# Side-chain swaps in a nanobody against a UPF0122 protein

A lone arginine, set on a helix beside two tyrosines, marks this site on UPF0122 protein NE646_08690 from Eubacteriales. The site is mostly helical and also includes the N-terminal loop.

Target sequence: MSKNLEIALLCDFYGELLTEKQRDCIVLYYDQDLSLGEIAENTGITRQGVRDSIKRGEATLLEMEEKLGLCRRYRQMYQGLERITQEAKNISLLNDNYNSSAEIERSVKAILETVKEIGE

Starting nanobody: QVQLVESGGGLVQPGGSLRLSCAASGFGGLFDVYNWVRQPPGKGLEWVSAILGTGDAKYYADSVEGRFTIIRDNDKKMVYLQMTSLKTEDTAVYYCARVDVYDGLYNPEDVDPEGQGTQVTVSS

Every structure and outcome here comes from computational prediction, and none has been measured. Residues are numbered sequentially along each chain, not by an antibody scheme. Each variant is built on the running best, initially the starting nanobody, and compared with it. All swaps are in the binder.

## Variant 1

Q: The starting nanobody has no reliable modelled pose, so the contacts of its L30 and Y59 are unknown. What does L30→I/Y59→M do?

A: The pair is predicted to be advantageous and becomes the running best. I30 grazes target L9 and Y78, while M59 rests against target L5 and D33. Because the swaps arrive together, neither can take the credit.

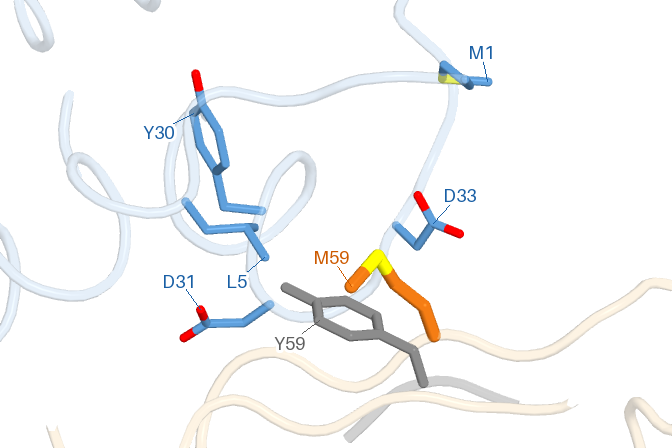
Y59→M near target M1, L5, Y30, D31 and D33, with the old side chain gray, the new one orange and target residues blue. In every panel, a dashed line is a polar contact in that particular model; the text goes by what most predictions agree on, which may be fewer bonds.

## Variant 2

Q: Binder N107, in CDR3, only brushes target S2. How does N107→H fare?

A: It is predicted to be severely damaging and is dropped. The binder can no longer be placed with confidence, which so faint a contact does not explain.

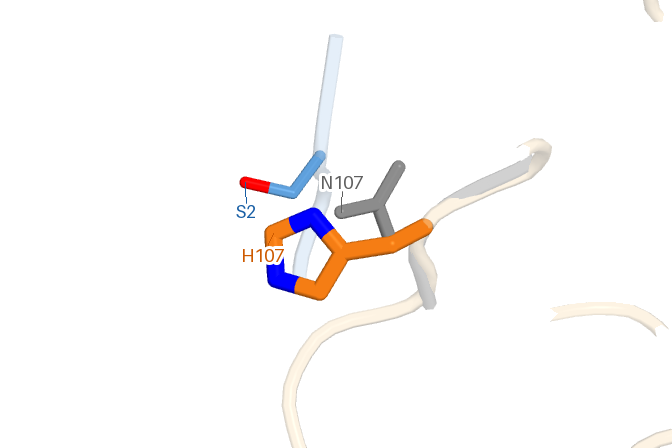
N107→H beside target S2, with the variant overlaid on the earlier design's pose.

## Variant 3

Q: Also in CDR3, Y102 lies against target E6, L9 and R75, and L105 against target S2 and N4. What follows from Y102→F/L105→D?

A: This combination is predicted to be damaging, so the running best stands. No dependable pose emerges. One swap removes a hydroxyl and the other replaces a hydrophobic side chain with a short acid, but their effects cannot be separated here.

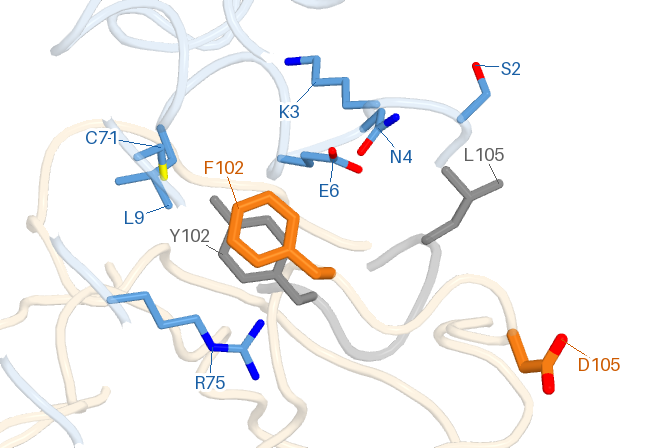
Y102→F/L105→D among target S2, K3, N4, E6, L9, C71 and R75.

## Variant 4

Q: L105→G removes the binder side chain that meets target S2 and N4. What is the effect?

A: Glycine is predicted to be highly damaging, and leucine stays. The pose becomes uncertain. Position 105 probably needs a side chain that reaches the target's N-terminal loop, and glycine may also loosen CDR3.

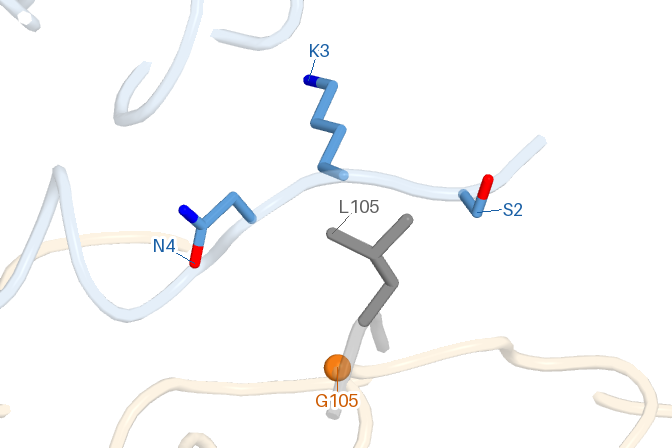
L105→G near target S2, K3 and N4, with the variant overlaid on the earlier design's pose.

## Variant 5

Q: Binder Y106 leans on target L5 and shares a backbone-to-backbone hydrogen bond with target K3, while binder N107 skims target S2. What about Y106→D/N107→Y?

A: Together they are predicted to be very damaging, and neither is kept. The model finds no convincing placement. A tyrosine one position along apparently cannot stand in for Y106, though either swap could be responsible.

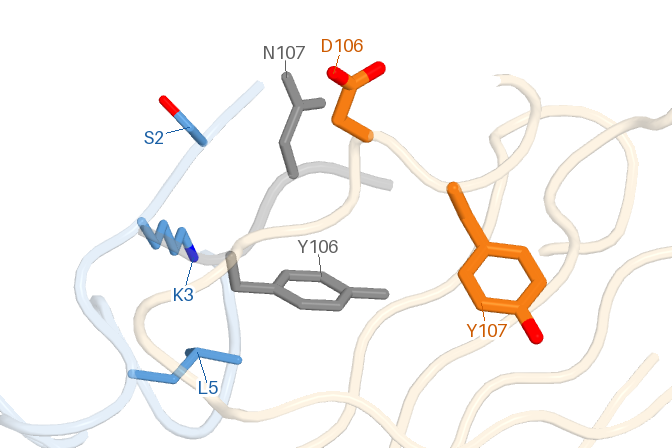
Y106→D/N107→Y near target S2, K3 and L5, with the variant overlaid on the earlier design's pose.

## Variant 6

Q: In CDR2, A57 lightly touches target A8, Y30 and D31. How does A57→L compare?

A: The swap is predicted to be strongly damaging and is set aside. With no trustworthy pose, the reason is a guess: alanine may occupy a gap too narrow for leucine. Light contact need not mean spare room.

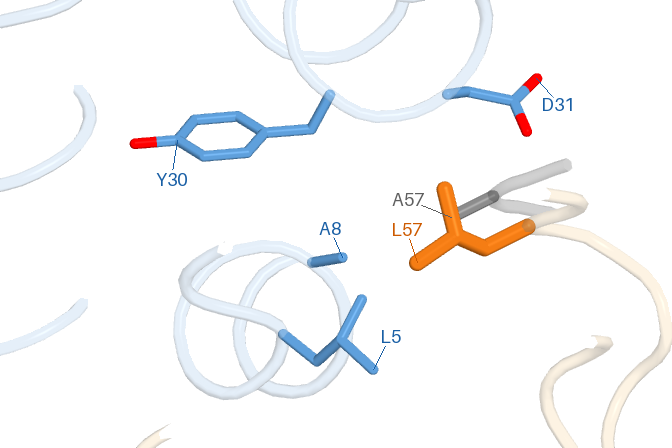
A57→L among target L5, A8, Y30 and D31.

## Variant 7

Q: Binder L52 sits against target A8 and L9, and binder L105 against target S2 and N4. What happens with L52→I/L105→I?

A: The running best is unchanged, as the pair is predicted to be severely damaging. No firm pose remains. Isoleucine matches leucine in size but branches nearer the backbone, which may spoil the fit at one or both positions.

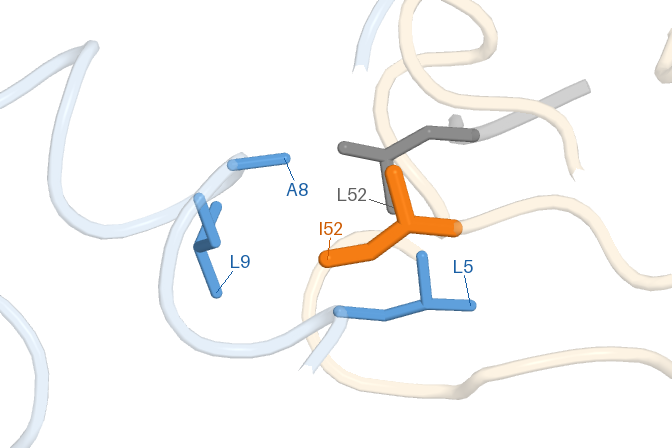
L52→I beside target L5, A8 and L9.

## Variant 8

Q: Binder D56 lies near the acidic target residues D12 and D31, and binder Y102 contacts target E6, L9 and R75. What does D56→S/Y102→F bring?

A: It is predicted to be advantageous, and both swaps carry forward. S56 hydrogen-bonds to target D12. F102 keeps tyrosine's partners and adds target C71, while binder F31 gains contact with target F13.

Replacing charge repulsion with a hydrogen bond is a plausible cause, although neither swap is tested alone. Y102→F also appears in variant 3, which hints that L105→D is the trouble there.

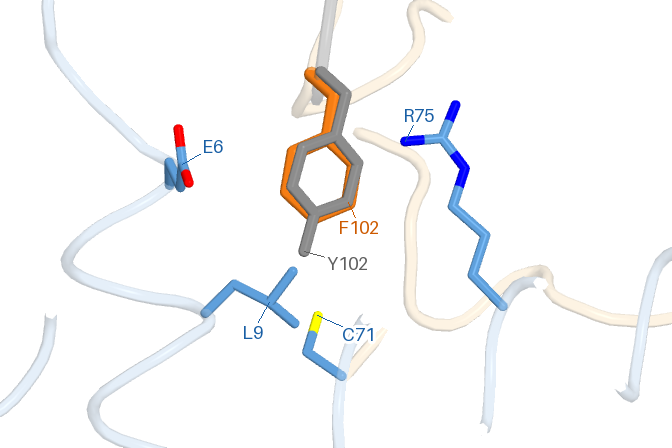
Y102→F among target E6, L9, C71 and R75.

## Variant 9

Q: Binder L52 meets target A8 and L9, while binder Y106 engages target L5 and the K3 backbone. How does L52→F/Y106→Q turn out?

A: The variant is predicted to be highly damaging and is discarded. Its placement is unreliable. Extra bulk at 52, the missing ring at 106, or both could be responsible.

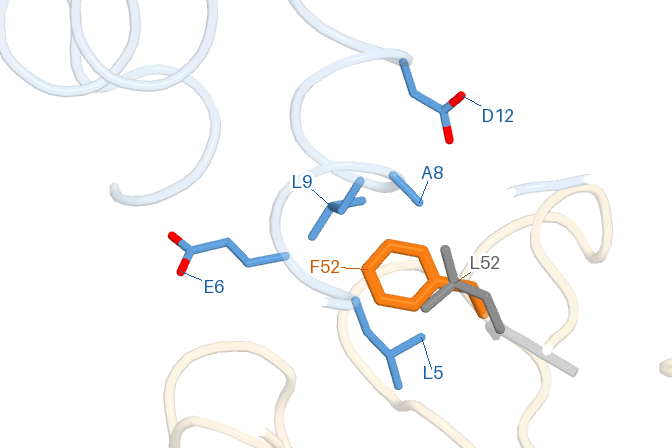
L52→F near target L5, E6, A8, L9 and D12.

## Variant 10

Q: What does Y106→Q do alone, replacing the binder tyrosine that contacts target K3 and L5?

A: By itself it is predicted to be severely damaging, so tyrosine remains. Q106 makes no lasting target contact. Binder F27 also loses target Y78, and binder F102 loses target L9.

Glutamine has the same backbone atoms as tyrosine, yet the backbone hydrogen bond disappears. The ring's hold on target L5 probably positions the loop for that bond. This swap could also account for variant 9, leaving L52→F unresolved.

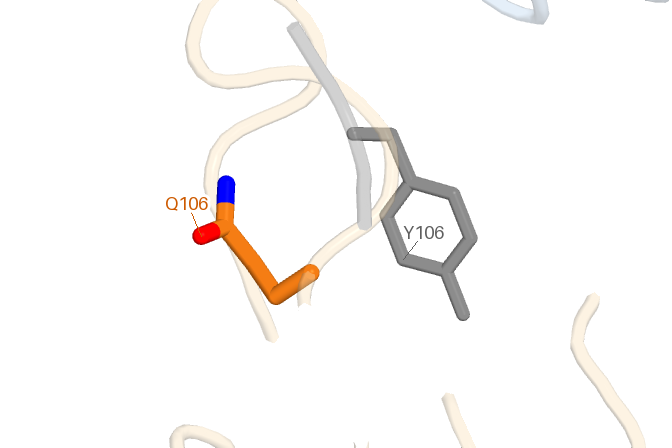
Y106→Q, with the old binder overlaid on the new pose and no target residue near enough to draw.

## Variant 11

Q: Binder D32, in CDR1, has no consistent target contact, and binder L105 rests on target S2 and N4. What comes of D32→Y/L105→E?

A: These swaps are predicted to be advantageous and join the running best. Y32 has no consistent contact either, but E105 hydrogen-bonds to target S2 and lies against S2 and K3.

Glutamate is one carbon longer than the aspartate of variant 3, and may offer the reach and polar tip that suit this loop. An indirect contribution from Y32 remains possible.

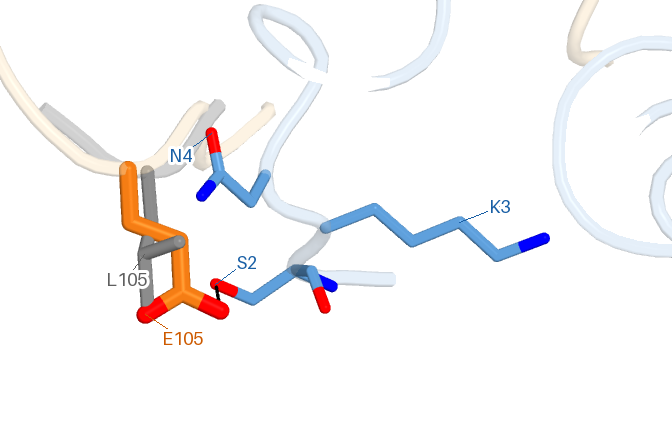
L105→E beside target S2, K3 and N4.

## Variant 12

Q: Binder A57 now grazes target L5, A8, Y30 and D31, and binder Y106 still holds target K3 and L5. Where does A57→N/Y106→T lead?

A: The result is predicted to be strongly damaging, and neither swap is retained. N57 touches target L5 and hydrogen-bonds to the target Y30 backbone, but T106 has no stable contact. Binder S56 gains contact with target D31, and binder D103 forms a salt bridge with target R75.

Meanwhile, binder T54 and S56 lose their hydrogen bonds to target D12, and binder E105 no longer rests on target S2. The losses seem to outweigh the gains, and removing Y106 may be cause enough.

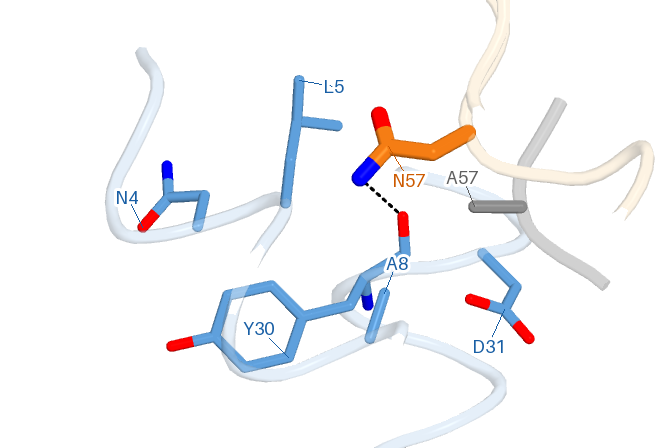
A57→N among target N4, L5, A8, Y30 and D31.

## Variant 13

Q: Binder M59, just past CDR2, contacts target L5. What is the effect of M59→Y, which restores the starting residue?

A: Tyrosine is predicted to be advantageous, giving a new running best. Y59 spreads across target M1, L5 and D33 and hydrogen-bonds to the target Y30 backbone.

A broad ring with a hydroxyl likely suits this partly polar patch better than methionine does. The gain in variant 1 may therefore come from L30→I, although the surrounding sequence has since changed.

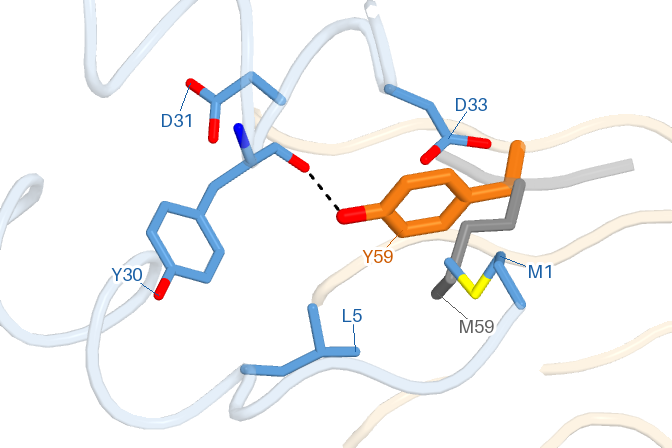
M59→Y near target M1, L5, Y30, D31 and D33.

## Variant 14

Q: Binder F102 presses against target E6, L9 and R75, and binder E105 against target S2 and K3. How does F102→R/E105→K fare?

A: The two positive charges are predicted to be very damaging and are not adopted. R102 still touches target R75, bringing like charges together. K105 has no persistent contact, and binder V101 loses target L9. Repulsion from target R75, and perhaps K3, is a likely reason, alongside loss of the ring.

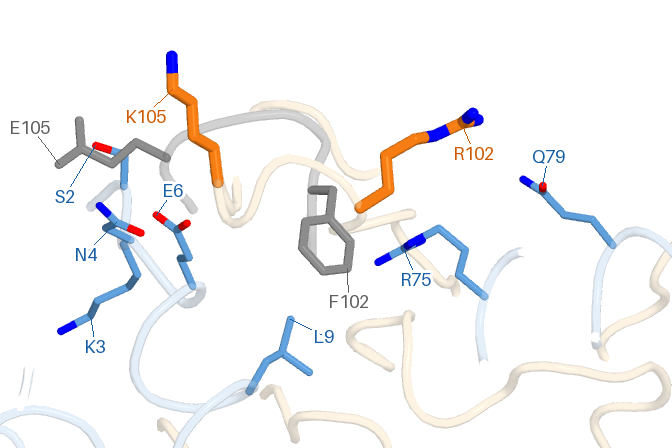
F102→R/E105→K among target S2, K3, N4, E6, L9, R75 and Q79.

## Variant 15

Q: Binder V101 lies on target E6 and L9, while binder Y106 touches target M1 and L5 and bonds to the K3 backbone. What does V101→K/Y106→I do?

A: It is predicted to be severely damaging, and the running best holds. K101 finds no steady partner, despite the acidic target E6. I106 keeps target M1 and L5 but lacks the backbone bond, and binder E105 loses target K3. Hydrophobic contact alone may be insufficient at 106, though the lysine could share the blame.

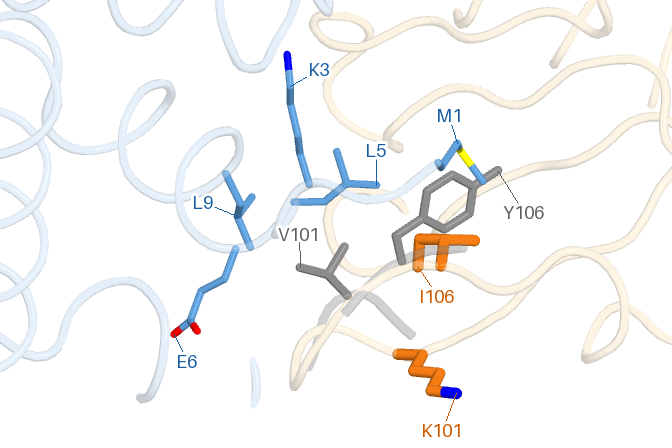
V101→K/Y106→I near target M1, K3, L5, E6 and L9.

## The overall best

Variant 13 is the overall best, and its swaps, L30→I/D32→Y/D56→S/Y102→F/L105→E, are together predicted to be strongly advantageous over the start. Its interface is modelled with confidence.

Final nanobody: QVQLVESGGGLVQPGGSLRLSCAASGFGGIFYVYNWVRQPPGKGLEWVSAILGTGSAKYYADSVEGRFTIIRDNDKKMVYLQMTSLKTEDTAVYYCARVDVFDGEYNPEDVDPEGQGTQVTVSS

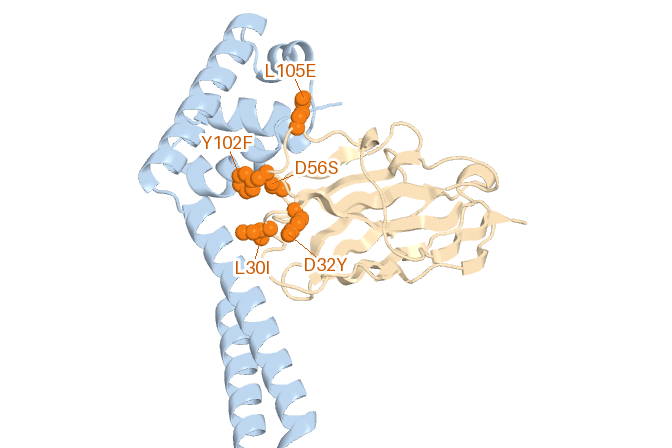
The whole final complex, with the target pale blue, the binder pale orange and side chains that differ from the start as orange spheres.

## What this target wants from a binder

The predictions favor hydrophobic cover over the target's helices. Binder L52, V101 and F102 gather around target L9. In CDR1, F31 spans target L9, F13, C71, Y74, R75 and Y78, I30 meets target F13, and F27 covers the patch around target Y78 and L81. Binder D100 forms a salt bridge with target R75. Binder F27, F31 and D100 are never varied, so their roles rest on modelled contacts alone.

Around target M1 and L5, the predictions favor tyrosines at binder 59 and 106, each supported by a single-swap comparison and each hydrogen-bonded to the target backbone. They also favor small, neutral hydroxyl side chains at binder 54 and 56 facing target D12, and glutamate at 105 beside target S2 and K3, though no variant isolates these choices.

The predictions argue against replacing binder Y106, and against leucine at 57, glycine at 105 or histidine at 107. Paired swaps add more tentative warnings against altering binder L52, keeping an acid at 56, or placing positive charge at 101, 102 or 105.